The target is 7,8-dihydroneopterin aldolase, an enzyme of folate biosynthesis, from an unclassified Armatimonadota bacterium. The site combines the end of a short helix, neighboring strands and an extended loop rich in proline and valine.

Target sequence: MATYNVTVTGLEFYGHHGVSAAEREVGHWFAVDLDLLVVGNGPLTDELTDTVDYGAAARVAHEIGTSTSYRLVERLAQHMGEAVLAQFDLVQAVEITLDKLAPPVSVPVRSTGVRLVVTRTVE

Starting design, an 89-residue minibinder: MDVEELVRREGLRRITPEQRRQIARQFRRWRDPELLRKVRRYARKYAERVSGELYRYGDEKYVVIDFYKGDDAILIIVPLERFEELLEE

In silico complex, binder last:
């Protein structure tokens, strides 16, 4: 059994998240990076069933980003992390980096966003 | 001068949120960091919170600007050549 990271980088989606009602109505482009901490045999067996399908993980995040509308990007990232953990048993933790591209803020920035880690609760 | 006066005076094309979403899905985004800085600087003359993006459809290039004021937004699409003229005034 090996410990390794499965990554998704630069997943983009058009989403309706923001504090103001206008931002949620208009929408913005977002970019997501996922870093999945995996414990599994994929590196040893070369079997897809022994690892995490990064395309499937990307699809989970994309579906959530396009089908929900939150005020806070932190809440969106938390939901993505929870969904990844719920769907992929081999994932022990997921780090989500979520950026709003061309954000409507009062100072010049390229993007604003969050980085958070969702860890499997042991009980 | 506010965004509504700018739009009227310069004959700029307003778009709806639905049209804005359609553009985001059907046009191709392209990136030019220097041009985007100019877009933001220009738009900031008229609103405190602004967002600018560059799109292309076929061989046509466009600048899309979102101006936010309170709970409302004014959205425009401007052909790139027209926008460059606006920068020079």

All structures and binding outcomes here are computer predictions, not measurements. Every mutation is in the binder, and each variant is built on and compared with the baseline, the best design up to that point.

## Position 49

Binder Arg49, on the first strand, forms a salt bridge with target Glu23, hydrogen-bonds to the Pro104 backbone and lies against Pro104 and Val105. What does Arg49Tyr do?

It brings a predicted gain and becomes the baseline. Tyrosine gives up both polar links but covers target Pro104, Val105 and Ser106. A broad ring probably suits this largely nonpolar loop better than a flexible, charged chain.

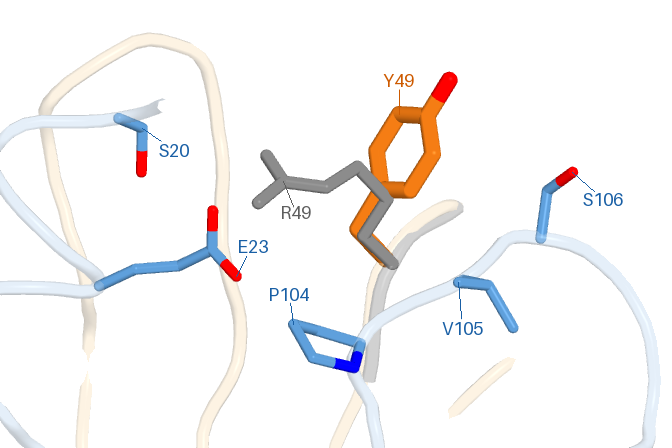
Arg49Tyr beside target Glu23 and Pro104 to Ser106, with the old side chain gray, the new one orange and target residues blue. In every panel, a dashed line is a polar contact in that particular model; the text goes by what most predictions agree on, which may be fewer bonds.

## Position 66

Binder Asp66, on the second strand, only grazes target Val26. What follows from Asp66Gly?

The variant underperforms in silico and is dropped. Glycine makes no stable contact. Binder Arg20 and Asp71 find new partners, but Arg40 stops packing on target Val107 and Pro108, and Ser51 loses its bond to target Ala102. Glycine may loosen the strand and shift the fit.

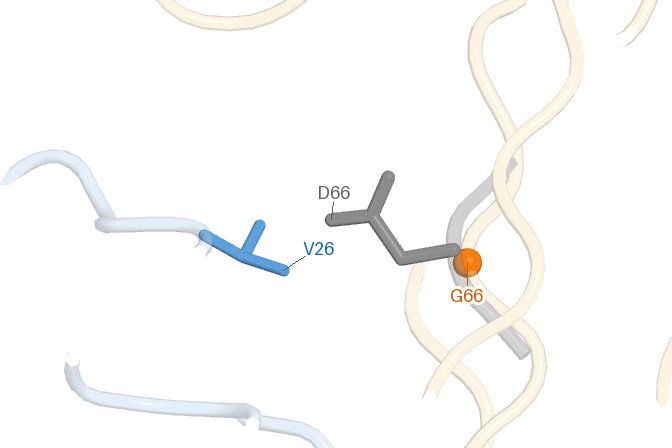
Asp66Gly near target Val26.

## Position 29

Binder Arg29, in a loop, pairs with target Glu12 and rests on target Trp29. How does Arg29Tyr fare?

It is predicted to be neutral, so arginine stays. The salt bridge goes, but tyrosine lies against target Trp29 and Leu101. That packing, along with new hydrogen bonds elsewhere, may offset the loss.

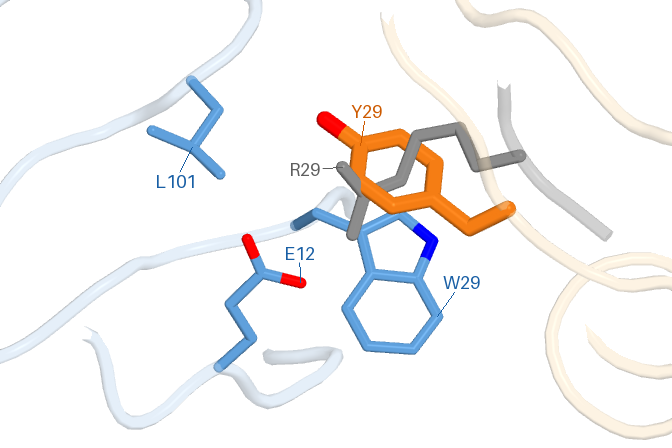
Arg29Tyr with target Glu12, Trp29 and Leu101.

## Position 71

Binder Asp71 sits in a loop, just brushing target Ser20, Ala21 and Ala22. What is the effect of Asp71Phe?

The mutation is computed to be unfavorable and is not kept. The ring only skims target Ala22, so it probably leaves a hydrophobic group exposed with little packing in return.

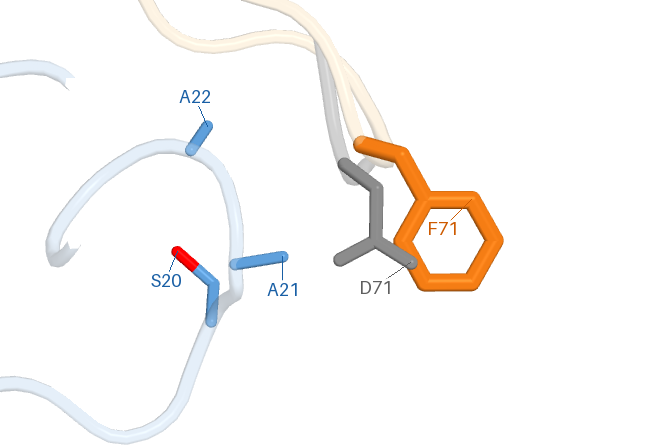
Asp71Phe near target Ser20, Ala21 and Ala22.

## Position 72

Binder Asp72, on the third strand, has marginal contact with target Ala22. What happens with Asp72Phe?

The prediction hardly moves, and the baseline stands. Phenylalanine is just as loosely associated with target Ala22, suggesting that this position lies outside the working interface.

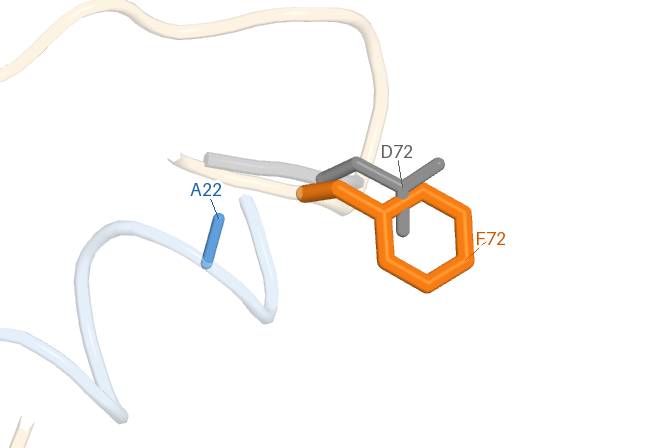
Asp72Phe near target Ala22.

## Length at position 66

Binder Asp66 has only its glancing contact with target Val26. How does Asp66Glu, with the same charge on a longer chain, compare?

It outperforms the baseline in silico and is carried forward. Glutamate hydrogen-bonds to target His28, and binder Ser51 now packs against target Pro104. The extra methylene appears to bring the carboxylate within reach of the histidine.

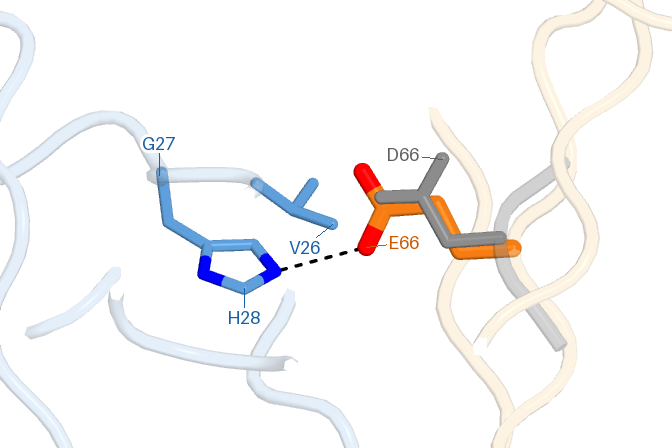
Asp66Glu with target Val26, Gly27 and His28.

## Position 51

Binder Ser51, on the first strand, bonds to the backbone of target Ala102 and sits against Pro104. What comes of Ser51His?

A large predicted loss follows, and serine stays. Histidine keeps the backbone bond and meets target His28 and Ala102, but leaves Pro104, while binder Glu53 loses contact with target Ala102. The ring may be too bulky for this space.

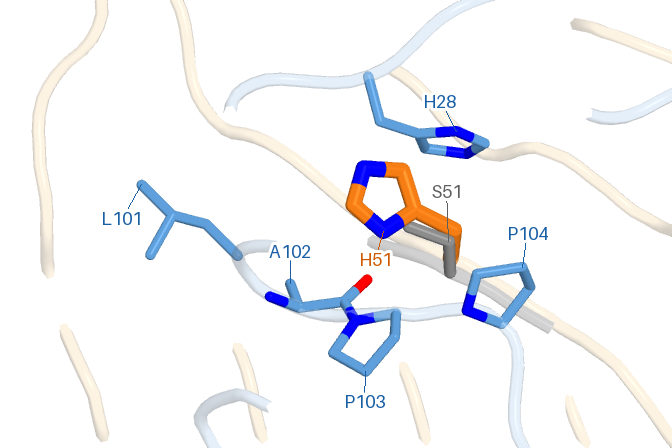
Ser51His among target His28 and Leu101 to Pro104.

## Positions 29, 50 and 75

Binder Arg29 engages target Glu12 and Trp29, binder Val50 skirts target Pro103 to Val105, and binder Leu75 rests on target Val26. What do Arg29Val, Val50Trp and Leu75Tyr do together?

They are predicted to be strongly deleterious and are discarded. The model finds no reliable bound arrangement, so new contacts cannot be read. Lost arginine contacts or crowding by the rings could contribute, but no single mutation can be blamed.

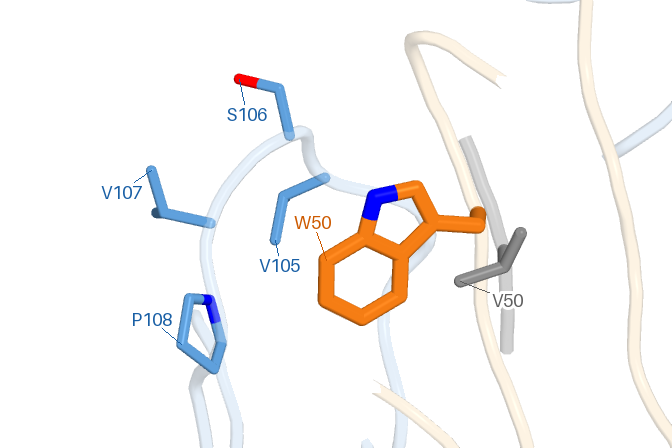
Val50Trp beside target Val105 to Pro108.

## Positions 24, 49 and 66

Binder Ala24 nestles against target Tyr14 and Trp29, binder Tyr49 covers target Pro104 to Ser106, and binder Glu66 bonds to target His28. How does the combination of Ala24Glu, Tyr49Arg and Glu66Lys fare?

It underperforms badly in silico and is set aside. Glu24 retains only target Trp29, and Arg49 only target Pro104. Lys66 trades target His28 for Tyr14, Val26 and the Gly27 backbone, while binder Arg21 loses target Tyr14, His16 and Glu25. The new contacts apparently cannot replace the old, though each mutation's share is unknown.

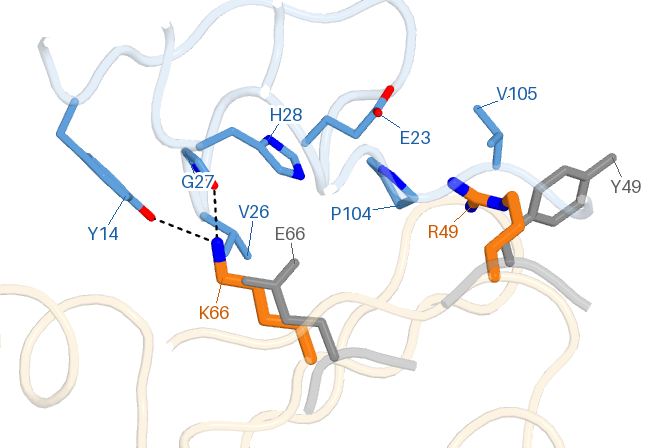
Glu66Lys and Tyr49Arg with target Tyr14, Val26 to His28, Pro104 and Val105.

## An amide at position 71

Binder Asp71 lies at the fringe of target Ser20 to Ala22. What does Asp71Asn change?

It is predicted to be harmless but offers no advantage, so aspartate remains. Asparagine hydrogen-bonds to the backbone of target Ala21. A bond this exposed probably adds little, because water can supply the same.

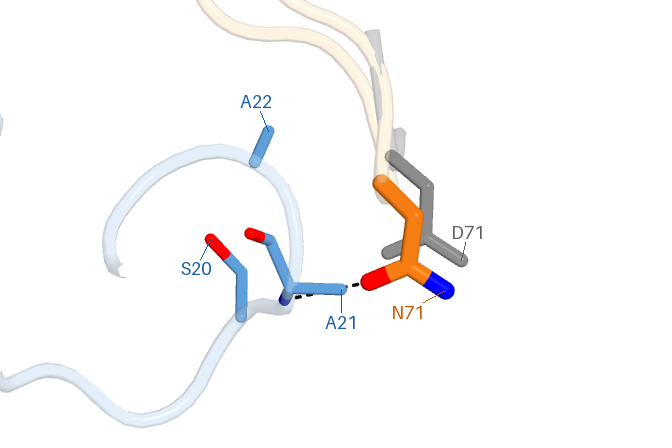
Asp71Asn near target Ser20, Ala21 and Ala22.

## An amide at position 29

Binder Arg29 still has its salt bridge to target Glu12 and its packing against target Trp29. What about Arg29Gln?

Glutamine is computed to be highly unfavorable and is rejected. It loses the salt bridge and scarcely reaches target Trp29. Since tyrosine is tolerated here, the likely problem is giving up the charge pair and the packing at once.

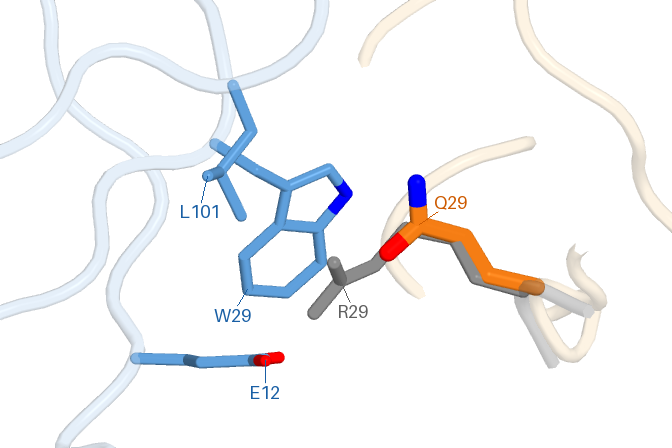
Arg29Gln with target Glu12, Trp29 and Leu101.

## Positions 33, 40 and 57

Binder Pro33 and Tyr57 make no lasting target contact. Binder Arg40, on the third helix, bonds to the backbone of target Pro103, Val105 and Val107 and leans on Pro108. What results from Pro33Glu, Arg40His and Tyr57Arg?

The set is predicted to be beneficial, and all three mutations enter the baseline. Glu33 forms a salt bridge with target Arg110. His40 keeps the bonds to target Val105 and Val107 and packs along Ser106 to Pro108, while Arg57 stays out of contact. Binder Val50 gains a backbone-to-backbone bond with target Val105, and binder Tyr49 lets go of target Pro104. The charge pair and a closer fit along the loop are both plausible causes, but neither is tested alone.

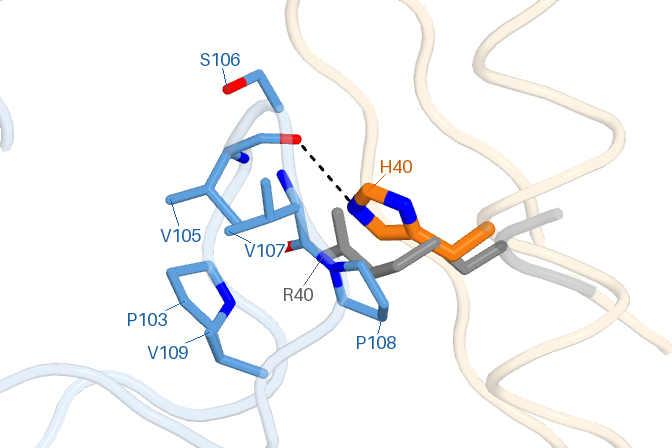
Arg40His beside target Pro103 and Val105 to Val109.

## Position 68

Binder Tyr68, on the second strand, contacts target Ala22, Glu23 and Pro104 and hydrogen-bonds to His28. How does Tyr68Met compare?

The predicted loss is large, so tyrosine is retained. Methionine keeps target Glu23 and Pro104 but loses Ala22 and the His28 bond, and binder Ser51 slips off target Pro104. The ring and hydroxyl seem to tie the target's helix, strand and loop together in a way a flexible chain cannot.

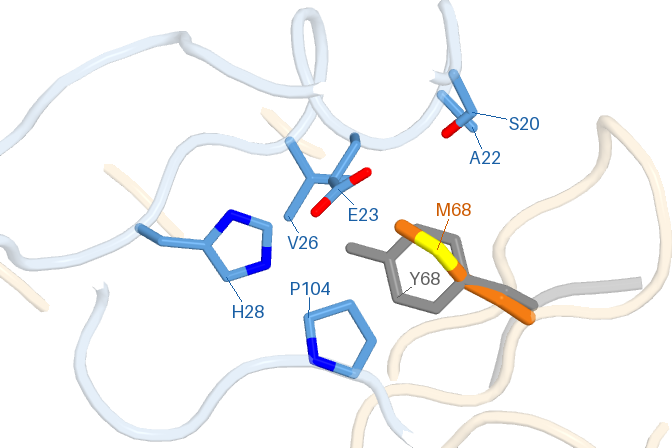
Tyr68Met with target Ala22, Glu23, His28 and Pro104.

## Positions 20, 29 and 71

Binder Arg20 lightly touches target Tyr14 and Val26, binder Arg29 holds target Glu12 and Trp29, and binder Asp71 grazes target Ala22. What do Arg20His, Arg29Ser and Asp71Asn bring?

Together they are predicted to be harmful, and none is kept. His20 bonds to target Tyr14 and packs on Val26, Ser29 has no steady partner, and Asn71 stays peripheral. Binder Arg21, Tyr55 and Tyr68 lose hydrogen bonds to the target. Arg29Ser is a reasonable suspect, given the glutamine result, but it is not isolated here.

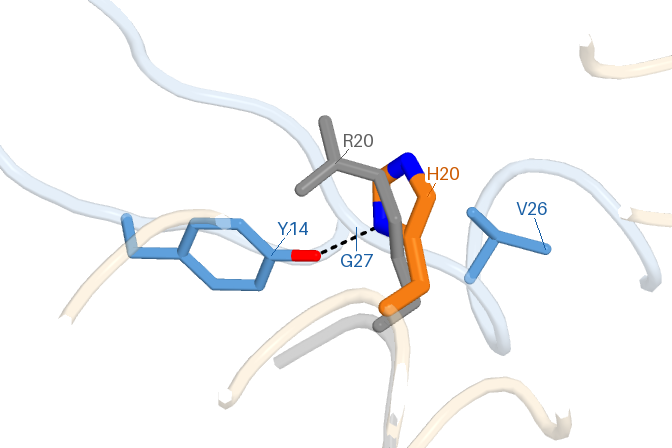
Arg20His with target Tyr14, Val26 and Gly27.

## Positions 31, 49 and 68

Binder Arg31 sits near the like charge of target Arg110, binder Tyr49 lies on target Val105 and Ser106, and binder Tyr68 spans target Ala22, Glu23, His28 and Pro104. What is the result of Arg31Asp, Tyr49Leu and Tyr68Val?

The variant falls far below the baseline in silico and is dropped. Asp31 finds no partner, Leu49 covers target Pro104 to Ser106, and Val68 keeps only target Pro104. Losing the Tyr68 contacts may outweigh any relief of repulsion, consistent with the methionine variant.

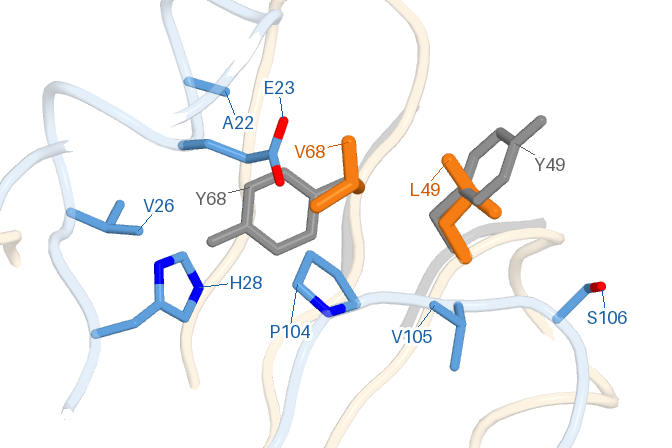
Tyr68Val and Tyr49Leu with target Ala22, Glu23, His28 and Pro104 to Ser106.

## Position 48

Binder Glu48, in a loop, only brushes target Val105 and Ser106. What does Glu48Asp do?

There is essentially no predicted change, and glutamate stays. Aspartate is equally peripheral, so the length of this acid seems to matter little.

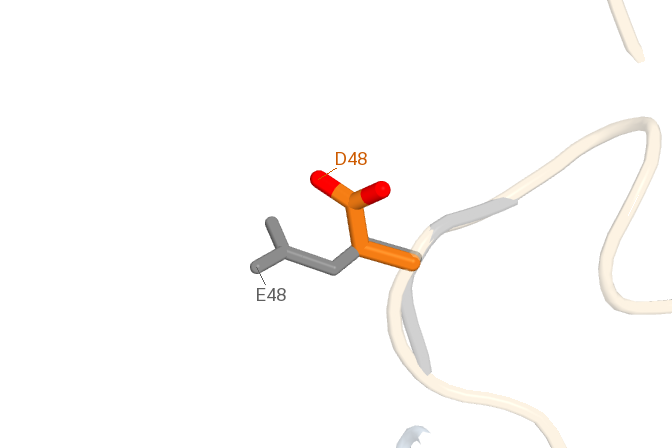
Glu48Asp, with no target residue close enough to be drawn.

## Positions 24, 31 and 33

Binder Ala24, on the second helix, meets target Tyr14 and Trp29, while binder Arg31 and Glu33 both lie near target Arg110, the latter in a salt bridge. How do Ala24Pro, Arg31Glu and Glu33Asp fare?

They are computed to be very unfavorable and are not adopted. Pro24 keeps target Trp29 but loses Tyr14, Glu31 has no stable contact, and Asp33 preserves the salt bridge. Proline may distort the helix, although its effect cannot be separated from the others.

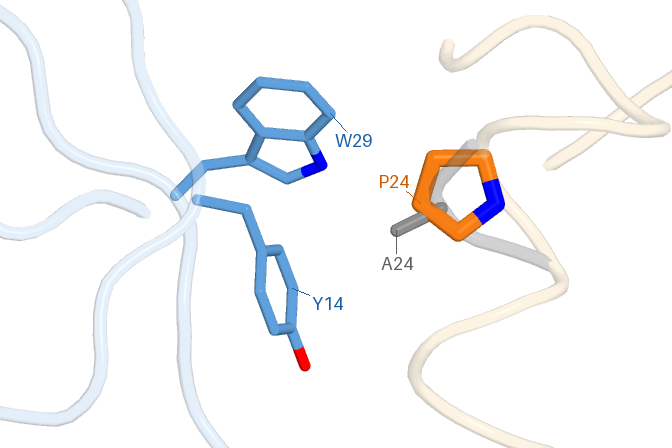
Ala24Pro beside target Tyr14 and Trp29.

## Ring size at position 49

Binder Tyr49 rests against target Val105 and Ser106. What happens with Tyr49Trp?

The swap is predicted to be neutral, leaving tyrosine in place. Tryptophan contacts the same target residues, suggesting that one ring already covers the useful surface.

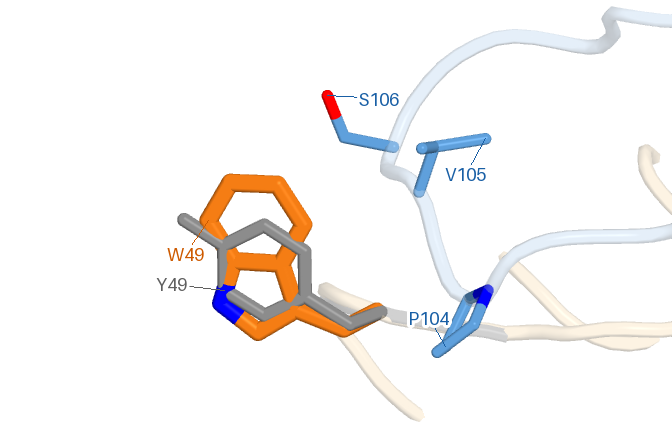
Tyr49Trp with target Pro104, Val105 and Ser106.

## Positions 29, 48 and 50

Binder Arg29 engages target Glu12 and Trp29, binder Glu48 skims target Val105 and Ser106, and binder Val50 shares a backbone bond with target Val105. What follows from Arg29Tyr, Glu48Gln and Val50Tyr?

The result is a steep predicted loss, and the baseline holds. Tyr29 keeps only target Trp29, and Gln48 remains marginal. Tyr50 loses the backbone bond and merely grazes the target loop, while binder His40 loses its bonds to target Val105 and Val107 and its packing on Ser106. Since Arg29Tyr alone is neutral on an earlier baseline, bulk at position 50 is the likeliest cause, though unproven.

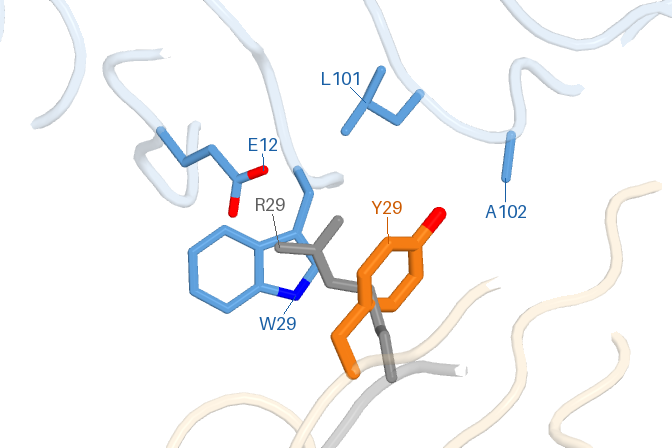
Arg29Tyr with target Glu12, Trp29, Leu101 and Ala102.

## What this target wants

The best design carries Pro33Glu, Arg40His, Arg49Tyr, Tyr57Arg and Asp66Glu. It far outperforms the start in silico, and its interface is modelled with confidence.

Final design: MDVEELVRREGLRRITPEQRRQIARQFRRWRDEELLRKVHRYARKYAEYVSGELYRRGDEKYVVIEFYKGDDAILIIVPLERFEELLEE

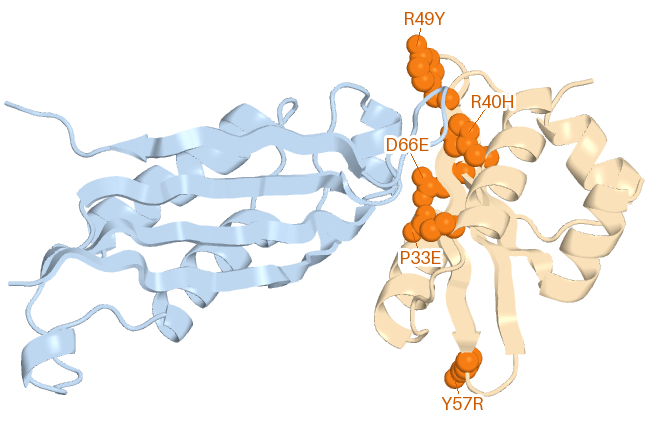
The whole final complex, with the target pale blue, the binder pale orange and side chains that differ from the start as orange spheres.

Along the target loop from Ala102 to Pro108, the predictions favor an aromatic ring at binder position 49, a small serine at 51, and backbone hydrogen bonds from binder His40, Arg44 and Val50. At target His28, they favor binder Tyr68 and an acid long enough to reach, Glu66. At target Trp29, binder position 29 needs substantial contact, from arginine paired with target Glu12 or from a well-packed tyrosine.

Binder Glu33 complements target Arg110, although its support, like that of His40, comes only from a combined variant. Binder Pro17, Arg21, Ala24 and Leu75 complete the interface around target Tyr14, His16, Glu25 and Val26, but are never varied alone.

The predictions argue against glycine at binder position 66, histidine at 51, glutamine at 29, phenylalanine at 71 and replacing Tyr68 with a nonaromatic side chain. Large rings at 50 and substitutions at 24 also look risky, on evidence from combinations only. The changes tried at peripheral positions 48, 71 and 72 bring no predicted gain.